# Reshaping a minibinder for a bacterial peroxiredoxin

The target is a glutathione-dependent peroxiredoxin from unclassified Gammaproteobacteria: MIQIGEKLPSAQLFKVGEKGIDELDSLEYVSNKKVVLVAVPGAFTPTCSFKQMPGFVDHADEILSKNVDEIICVAVTNPFVMKAWGKSLSVGEKITMLADGNGAFAKACDLELDLSVMGIGKVSSRYAIIIEDGTVTSFLDEGGGGFALSSAENILEKL

The starting design is a helical minibinder of 85 residues: MSERVRRRLRAPSAEIVDRYFDFVLRKIRRGRLRTDRDFEVAGRAYLILFGDEEDERFYERALRRLPPRRALIELMERIRREYSQ

Structure prediction before any mutation:
């Protein structure tokens, strides 16, 4: 469960590394850092790919300039899809694409959505958070709705 | 996002939206969505995948005025128009 003033939930996340798949723990990964994390319902889906994530790409330098060490994008899918999606968005080194391949992070956050009616399965809801040394300091939660709050612009207002 | 960038990105997303429009219509025609709850679940999922805050307000107003089946179709039509612009 995500709560402002509490530590980020601990769960397994993955990414393509230099020699295979890197496994990491969400809480350990964001410790000793200031991080912006964006969770989306799906890699390559229209709103994520054409509205939300292009906004973060466009504003990445400004976000990082506000003492943010890392911008992370998370979706429930495999790490190869996240790498390919990051390439398609031209994220470069500015946004780290992490895979919640087993859905463990979405479940630990209590932010799962069931999109099975659309052939997508159980995934994450849409939200953005600011994390300081593992502690959640801002939470822009869509509440299972459309894209309204979890934008790069709104994150910048909180930094 | 500039108008030029939005136009270059629109064609692939418009095709995806058109395919999902047809996909949901086929579910309705085949009786895979039957109850008001089924249509509301589908409408919420469609909104999550494709919609923004204004689409959500539109959908909420439609649900007050129309049966959920018709509200779903109106949401889908609205979103298809947006992605083809």
């Amino acid at each position: 469960m995500i709560q402002i003033g509490e530590k980020l939930p601990s769960a397994q996340l993955f990414k393509v590394g230099e020699k295979g798949i890197d496994e990491l723990d969400s809480l350990e990964y964001v410790s000793n850092k200031k991080v912006v994390l964006v969770a989306v319902p799906g890699a390559f889906t229209p709103t994520c790919s054409f509205k939300q994530m292009p906004g973060f790409v466009d504003h990445a330098d400004e976000i990082l300039s506000k003492n943010v060490d890392e911008i992370i994008c998370v979706a429930v899918t495999n790490p190869f899809v996240m790498k390919a999606w990051g390439k398609s968005l031209s994220v470069g080194e500015k946004i780290t694409m992490l895979a919640d391949g087993n859905g463990a992070f979405a479940k630990a956050c209590d932010l799962e959505l069931d999109l099975s009616v659309m052939g997508i399965g159980k995934v994450s809801s849409r939200y953005a958070i600011i994390i300081e040394d593992g502690t959640v300091t801002s939470f822009l939660d869509e509440g299972g709705g459309g894209f309204a709050l979890s934008s790069a612009e709104n994150i910048l207002e909180k930094l | 996002m500039s108008e030029r960038v939005r136009r270059r990105l629109r064609a692939p997303s418009a095709e995806i939206v058109d395919r999902y429009f047809d996909f949901v219509l086929r579910k309705i025609r085949r009786g895979r969505l039957r109850t008001d709850r089924d249509f509301e679940v589908a409408g919420r999922a469609y909104l999550i995948l494709f919609g923004d805050e204004e689409d959500e307000r539109f959908y909420e107003r439609a649900l007050r005025r129309l049966p959920p089946r018709r509200a779903l179709i109106e949401l889908m039509e609205r979103i298809r128009r947006e992605y083809s612009q």

The site on the target includes a hydrophobic patch formed by Leu113, Leu115, Val117, Met118 and Ile120. Nearby, Pro46, Thr47, Phe50 and Lys51 lie along a helical stretch, while a glycine-rich loop from Gly144 to Ala148 offers backbone groups for hydrogen bonding.

Nothing here has been made or measured in a laboratory, so every structure and outcome is a prediction. Each substitution is made in the working design, the best so far, and is carried forward only if the result ranks higher.

## 1. What does L47R do in the binder's second helix?

Prediction: The design ranks about the same, so Leu47 stays. Leucine only grazes the target's Gly146, and arginine makes similarly faint contact with Gly144 to Gly146. Neither side chain appears to contribute much to the interface.

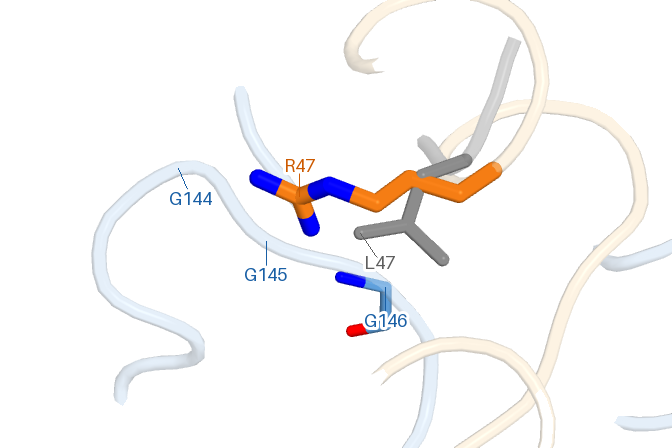
L47R beside the target's Gly144 to Gly146, with the old side chain in gray, the new one in orange and target residues in blue. Throughout, dashed lines are the polar contacts of just the one model drawn; the text counts only contacts that most of the models share.

## 2. How does A45W fare in the same helix?

Prediction: It ranks lower, and Ala45 remains. Both side chains rest against the target's Met118, but with tryptophan the binder's Val24 loses Met118, Lys27 loses Val117 and Ile48 loses Gly144. The bulky ring probably props its neighbors away from the target.

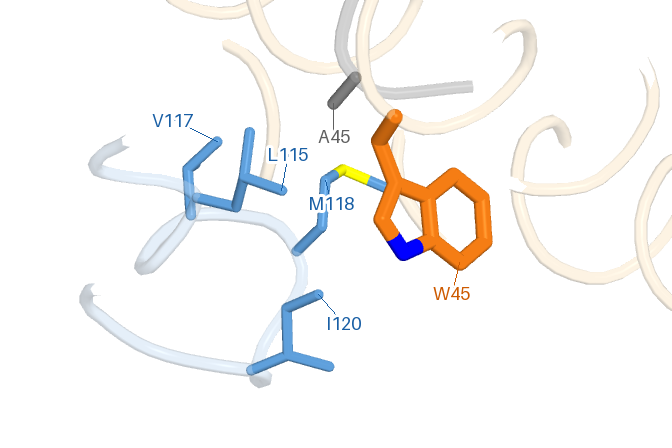
A45W with the target's Leu115, Val117, Met118 and Ile120.

## 3. What follows from F50N at the end of the second helix?

Prediction: This design ranks far higher and becomes the working design. Like phenylalanine, asparagine touches the target's Pro46 and hydrogen-bonds through its backbone to Thr47.

The differences lie elsewhere. The binder's Ile16, Val17 and Ile48 gain contacts with the target's Phe50, Pro46 and Gly145, respectively. Meanwhile Ile48 leaves Gly144, the binder's Tyr83 leaves Pro46, and its Gly51 loses a backbone hydrogen bond to the target's Phe147. A smaller residue may let the first helix settle more comfortably, although this exchange of contacts does not fully explain so large a gain.

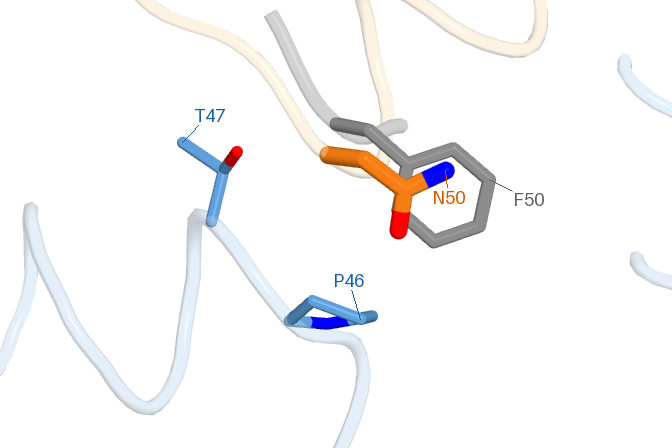
F50N next to the target's Pro46 and Thr47.

## 4. What happens with Y20R in the first helix?

Prediction: The result ranks far lower, so Tyr20 is kept. Tyrosine lies against the target's Pro46 and Met118, nonpolar partners that suit an aromatic ring. With arginine, the binder cannot be placed reliably, leaving no new contacts to interpret. Putting a charge into this greasy spot is a plausible cause.

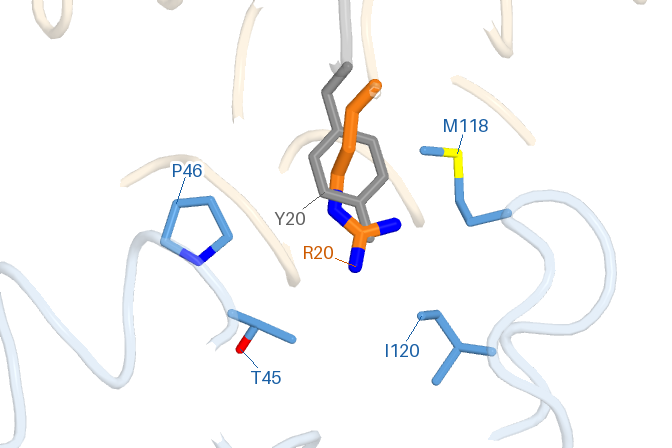
Y20R with the target's Thr45, Pro46, Met118 and Ile120.

## 5. How does F23W compare, one turn along?

Prediction: The ranking hardly moves, and Phe23 stays. Either ring meets the target's Met118, and with tryptophan the binder's Lys27 loses touch with Val117. The extra bulk seems tolerated but finds no new partner.

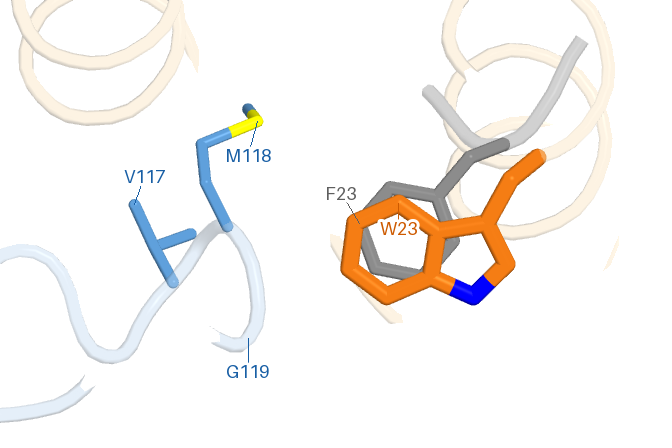
F23W beside the target's Val117, Met118 and Gly119.

## 6. What does N50W do in the second helix?

Prediction: It ranks far lower, so Asn50 holds its place. Tryptophan preserves the contact with the target's Pro46 and the backbone bond to Thr47, but the first helix shifts its grip. The binder's Ser13 and Ile16 lose the target's Phe50, and Val17 loses Pro46.

In return, the binder's Pro12 reaches that phenylalanine and Gly51 regains its bond to Phe147. With both phenylalanine and tryptophan far below asparagine, a large ring here probably interferes with how the first helix sits.

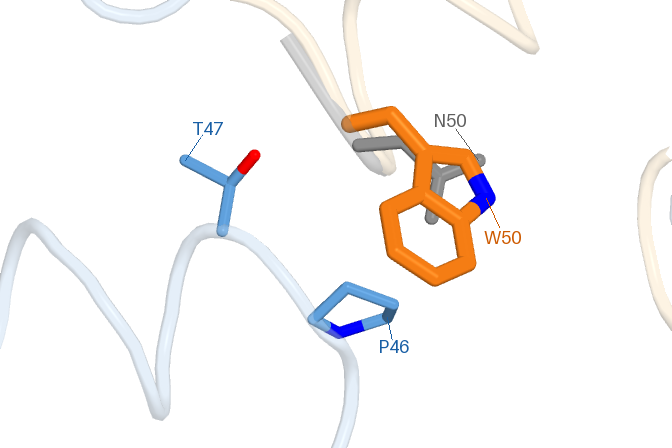
N50W next to the target's Pro46 and Thr47.

## 7. What is the effect of Y46F, which removes a hydroxyl?

Prediction: The design ranks higher, and Phe46 is carried forward. This second-helix ring leans on the target's Met118 either way. Farther off, the binder's Met1 gains contact with the target's Pro54 and a backbone hydrogen bond to Asp58, and its Leu9 meets Leu89. The binder's Ser13 and Ile16 let go of the target's Phe50.

A less polar ring may suit the surroundings of methionine better, though the link to those distant changes is unclear.

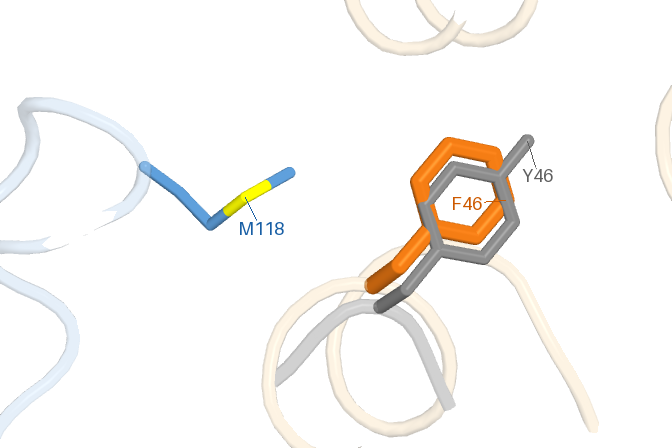
Y46F beside the target's Met118.

## 8. What comes of reversing a charge with E82R?

Prediction: The reversal ranks lower, and Glu82 is retained. From the binder's fourth helix, glutamate forms a salt bridge with the target's Lys51. Arginine instead brings a positive charge close to that lysine, and the bridge from the binder's Asp55 disappears too. Lost attraction and added repulsion are the likely reasons.

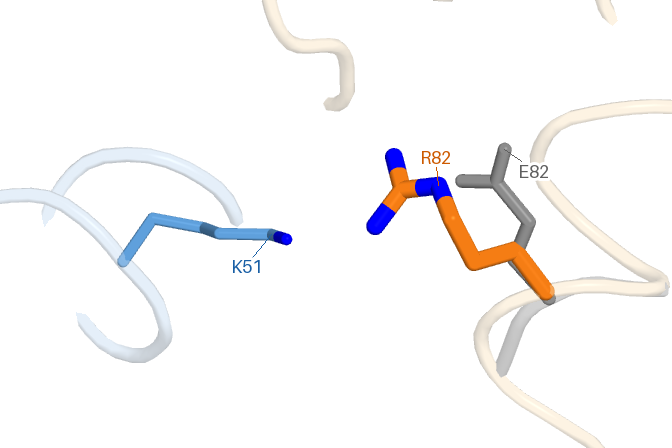
E82R near the target's Lys51.

## 9. Where does R10M in the first helix rank?

Prediction: It comes out about level, so Arg10 remains. Both long side chains lie against the target's Phe50. With methionine, the binder's Arg6 also reaches that ring, Leu9 meets Pro54, and Glu56 hydrogen-bonds to the backbone of the target's Gly146. Additional contacts do not necessarily lift a design.

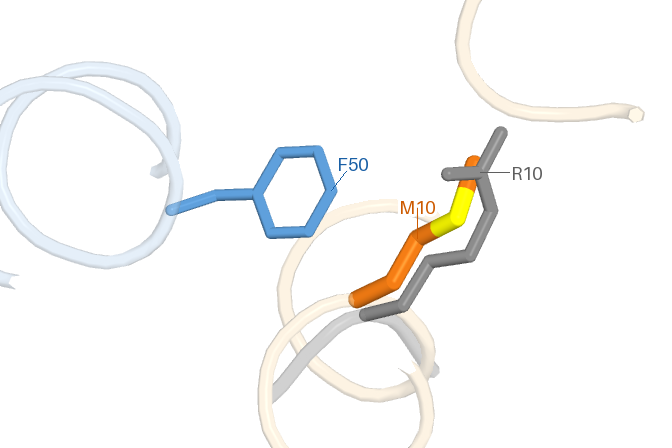
R10M beside the target's Phe50.

## 10. What does the more polar ring of F23H change?

Prediction: The rank is much the same, and Phe23 stays. Histidine keeps the contact with the target's Met118 and adds a hydrogen bond to the backbone of Val117. That bond may merely repay the cost of taking a polar ring out of water.

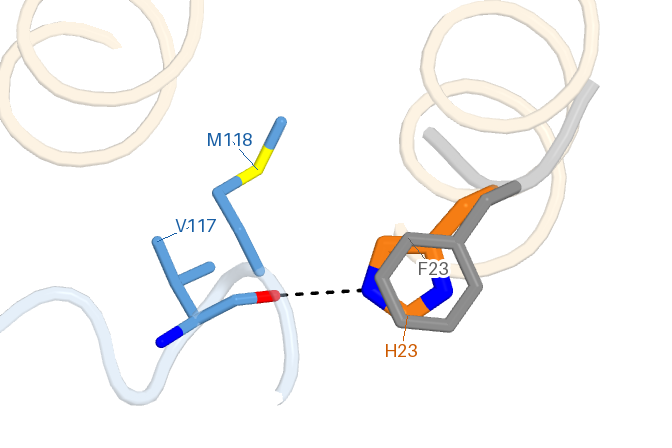
F23H with the target's Val117 and Met118.

## 11. How does M1H fare at the binder's N-terminus?

Prediction: It ranks alongside the working design, which keeps Met1. Methionine touches the target's Pro54 and Val57, whereas histidine holds only Val57. The hydrogen bond to Asp58 comes from the binder's backbone and survives the swap.

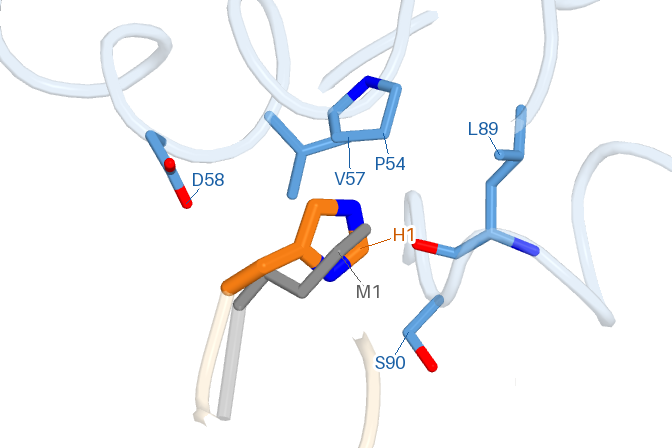
M1H near the target's Pro54, Val57 and Asp58.

## 12. What happens when S13G removes a first-helix side chain?

Prediction: There is no clear change in rank, so Ser13 remains. Serine contacts the target's Pro46, while glycine just brushes Phe50. The binder's Pro12 and Tyr83 pick up the target's Phe50 and Lys51, as Met1 loses Pro54 and Asp58 and Leu9 loses Leu89. These shifts may roughly cancel.

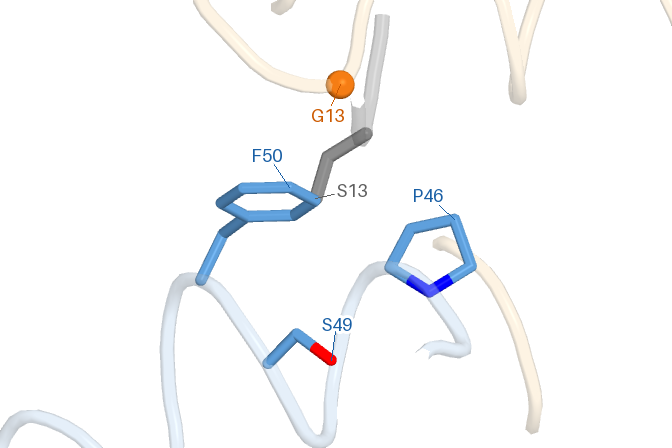
S13G with the target's Pro46, Ser49 and Phe50.

## 13. What does the shorter side chain of M1T do?

Prediction: The design ranks about equally, and Met1 is kept. Threonine gives up methionine's hold and only skims the target's Val57 and Asp58. The binder's Ser2, Val5 and Arg6 now meet Asp58, Leu89 and Pro54, respectively, while Leu9 leaves Leu89. This end of the binder seems to have several comparable arrangements.

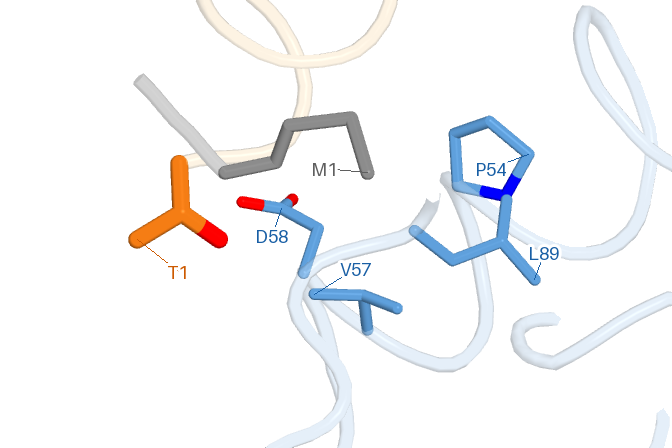
M1T near the target's Pro54, Val57, Asp58 and Leu89.

## 14. How does P12E in the first helix compare?

Prediction: It ranks higher, and Glu12 joins the working design. Proline has no consistent target contact, and glutamate only grazes the target's Ser88. However, the binder's Arg8 gains a hydrogen bond to Ser88, while Asn50 loses its contact with Pro46.

Proline cannot donate the backbone hydrogen bond a regular helix uses, so replacing it may help by changing the helix's shape or stability.

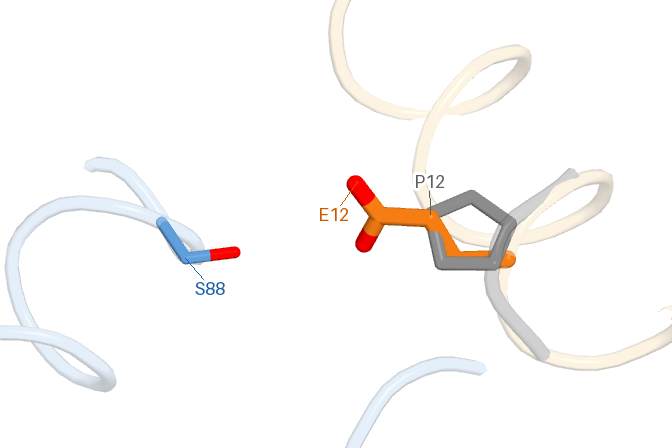
P12E beside the target's Ser88.

## 15. What follows from moving a branch with I48L?

Prediction: The ranking holds steady, and Ile48 stays. From the second helix, isoleucine nestles against the target's Pro41, Leu113 and Leu115. Leucine loses Leu115 but keeps the others, along with the backbone hydrogen bond to Arg126, which appears to be enough.

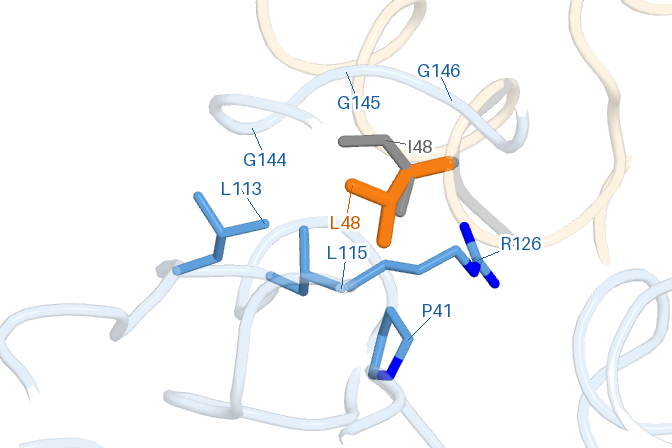
I48L among the target's Pro41, Leu113, Leu115 and Arg126.

## 16. What does E56R do in the third helix?

Prediction: It ranks neither clearly higher nor lower, so Glu56 remains. Glutamate has only glancing contact with the target's Gly145 and Gly146, and arginine has no lasting partner. Charge probably matters less here than at binder position 82, which faces a lysine.

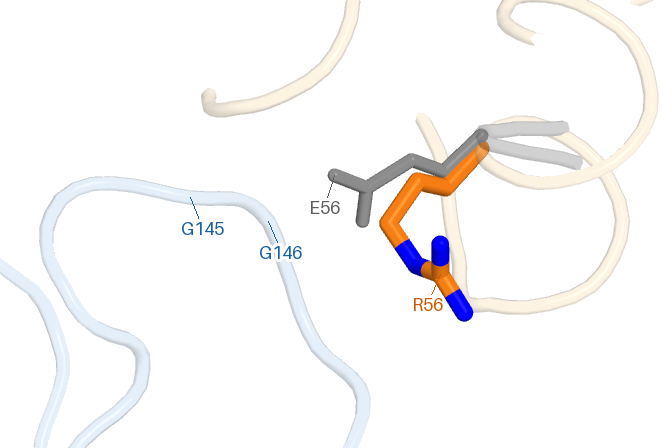
E56R with the target's Gly145 and Gly146.

## What this target wants from a binder

The best design carries P12E/Y46F/F50N and ranks far higher than the start, with a confidently predicted interface: MSERVRRRLRAESAEIVDRYFDFVLRKIRRGRLRTDRDFEVAGRAFLILNGDEEDERFYERALRRLPPRRALIELMERIRREYSQ

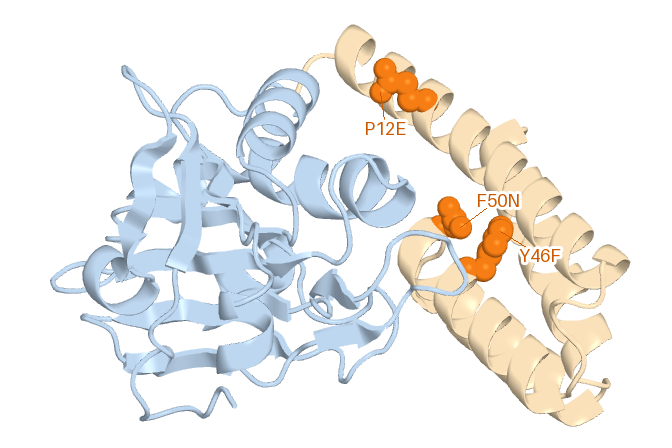
The final complex, with the target in pale blue, the binder in pale orange and the side chains of P12E/Y46F/F50N as orange spheres.

The predictions favor a largely nonpolar cradle around the target's Met118, built from the binder's Tyr20, Phe23, Val24, Ala45, Phe46 and Leu49. Among the residues tried, they prefer tyrosine at 20, small alanine at 45 and a ring without a hydroxyl at 46, while 23 accepts several aromatic rings. At 48, either isoleucine or leucine covers the target's Pro41 and Leu113.

Polar contacts complete the modelled interface. The binder's backbone from Ile48 to Gly51 bonds to the target's Arg126 and Thr47, and that of Glu53 to Phe147. Within this stretch, compact asparagine at 50 gives the largest predicted gain. The binder's acidic Asp52, Asp55 and Glu82 surround the target's Lys51, and its Arg8 reaches Ser88 with glutamate in place of proline at 12.

The predictions argue against large rings at binder positions 45 and 50, and against arginine at 20 or 82. Positions 1, 10, 13, 47 and 56 tolerate the substitutions tried, with no clear gain from any of them.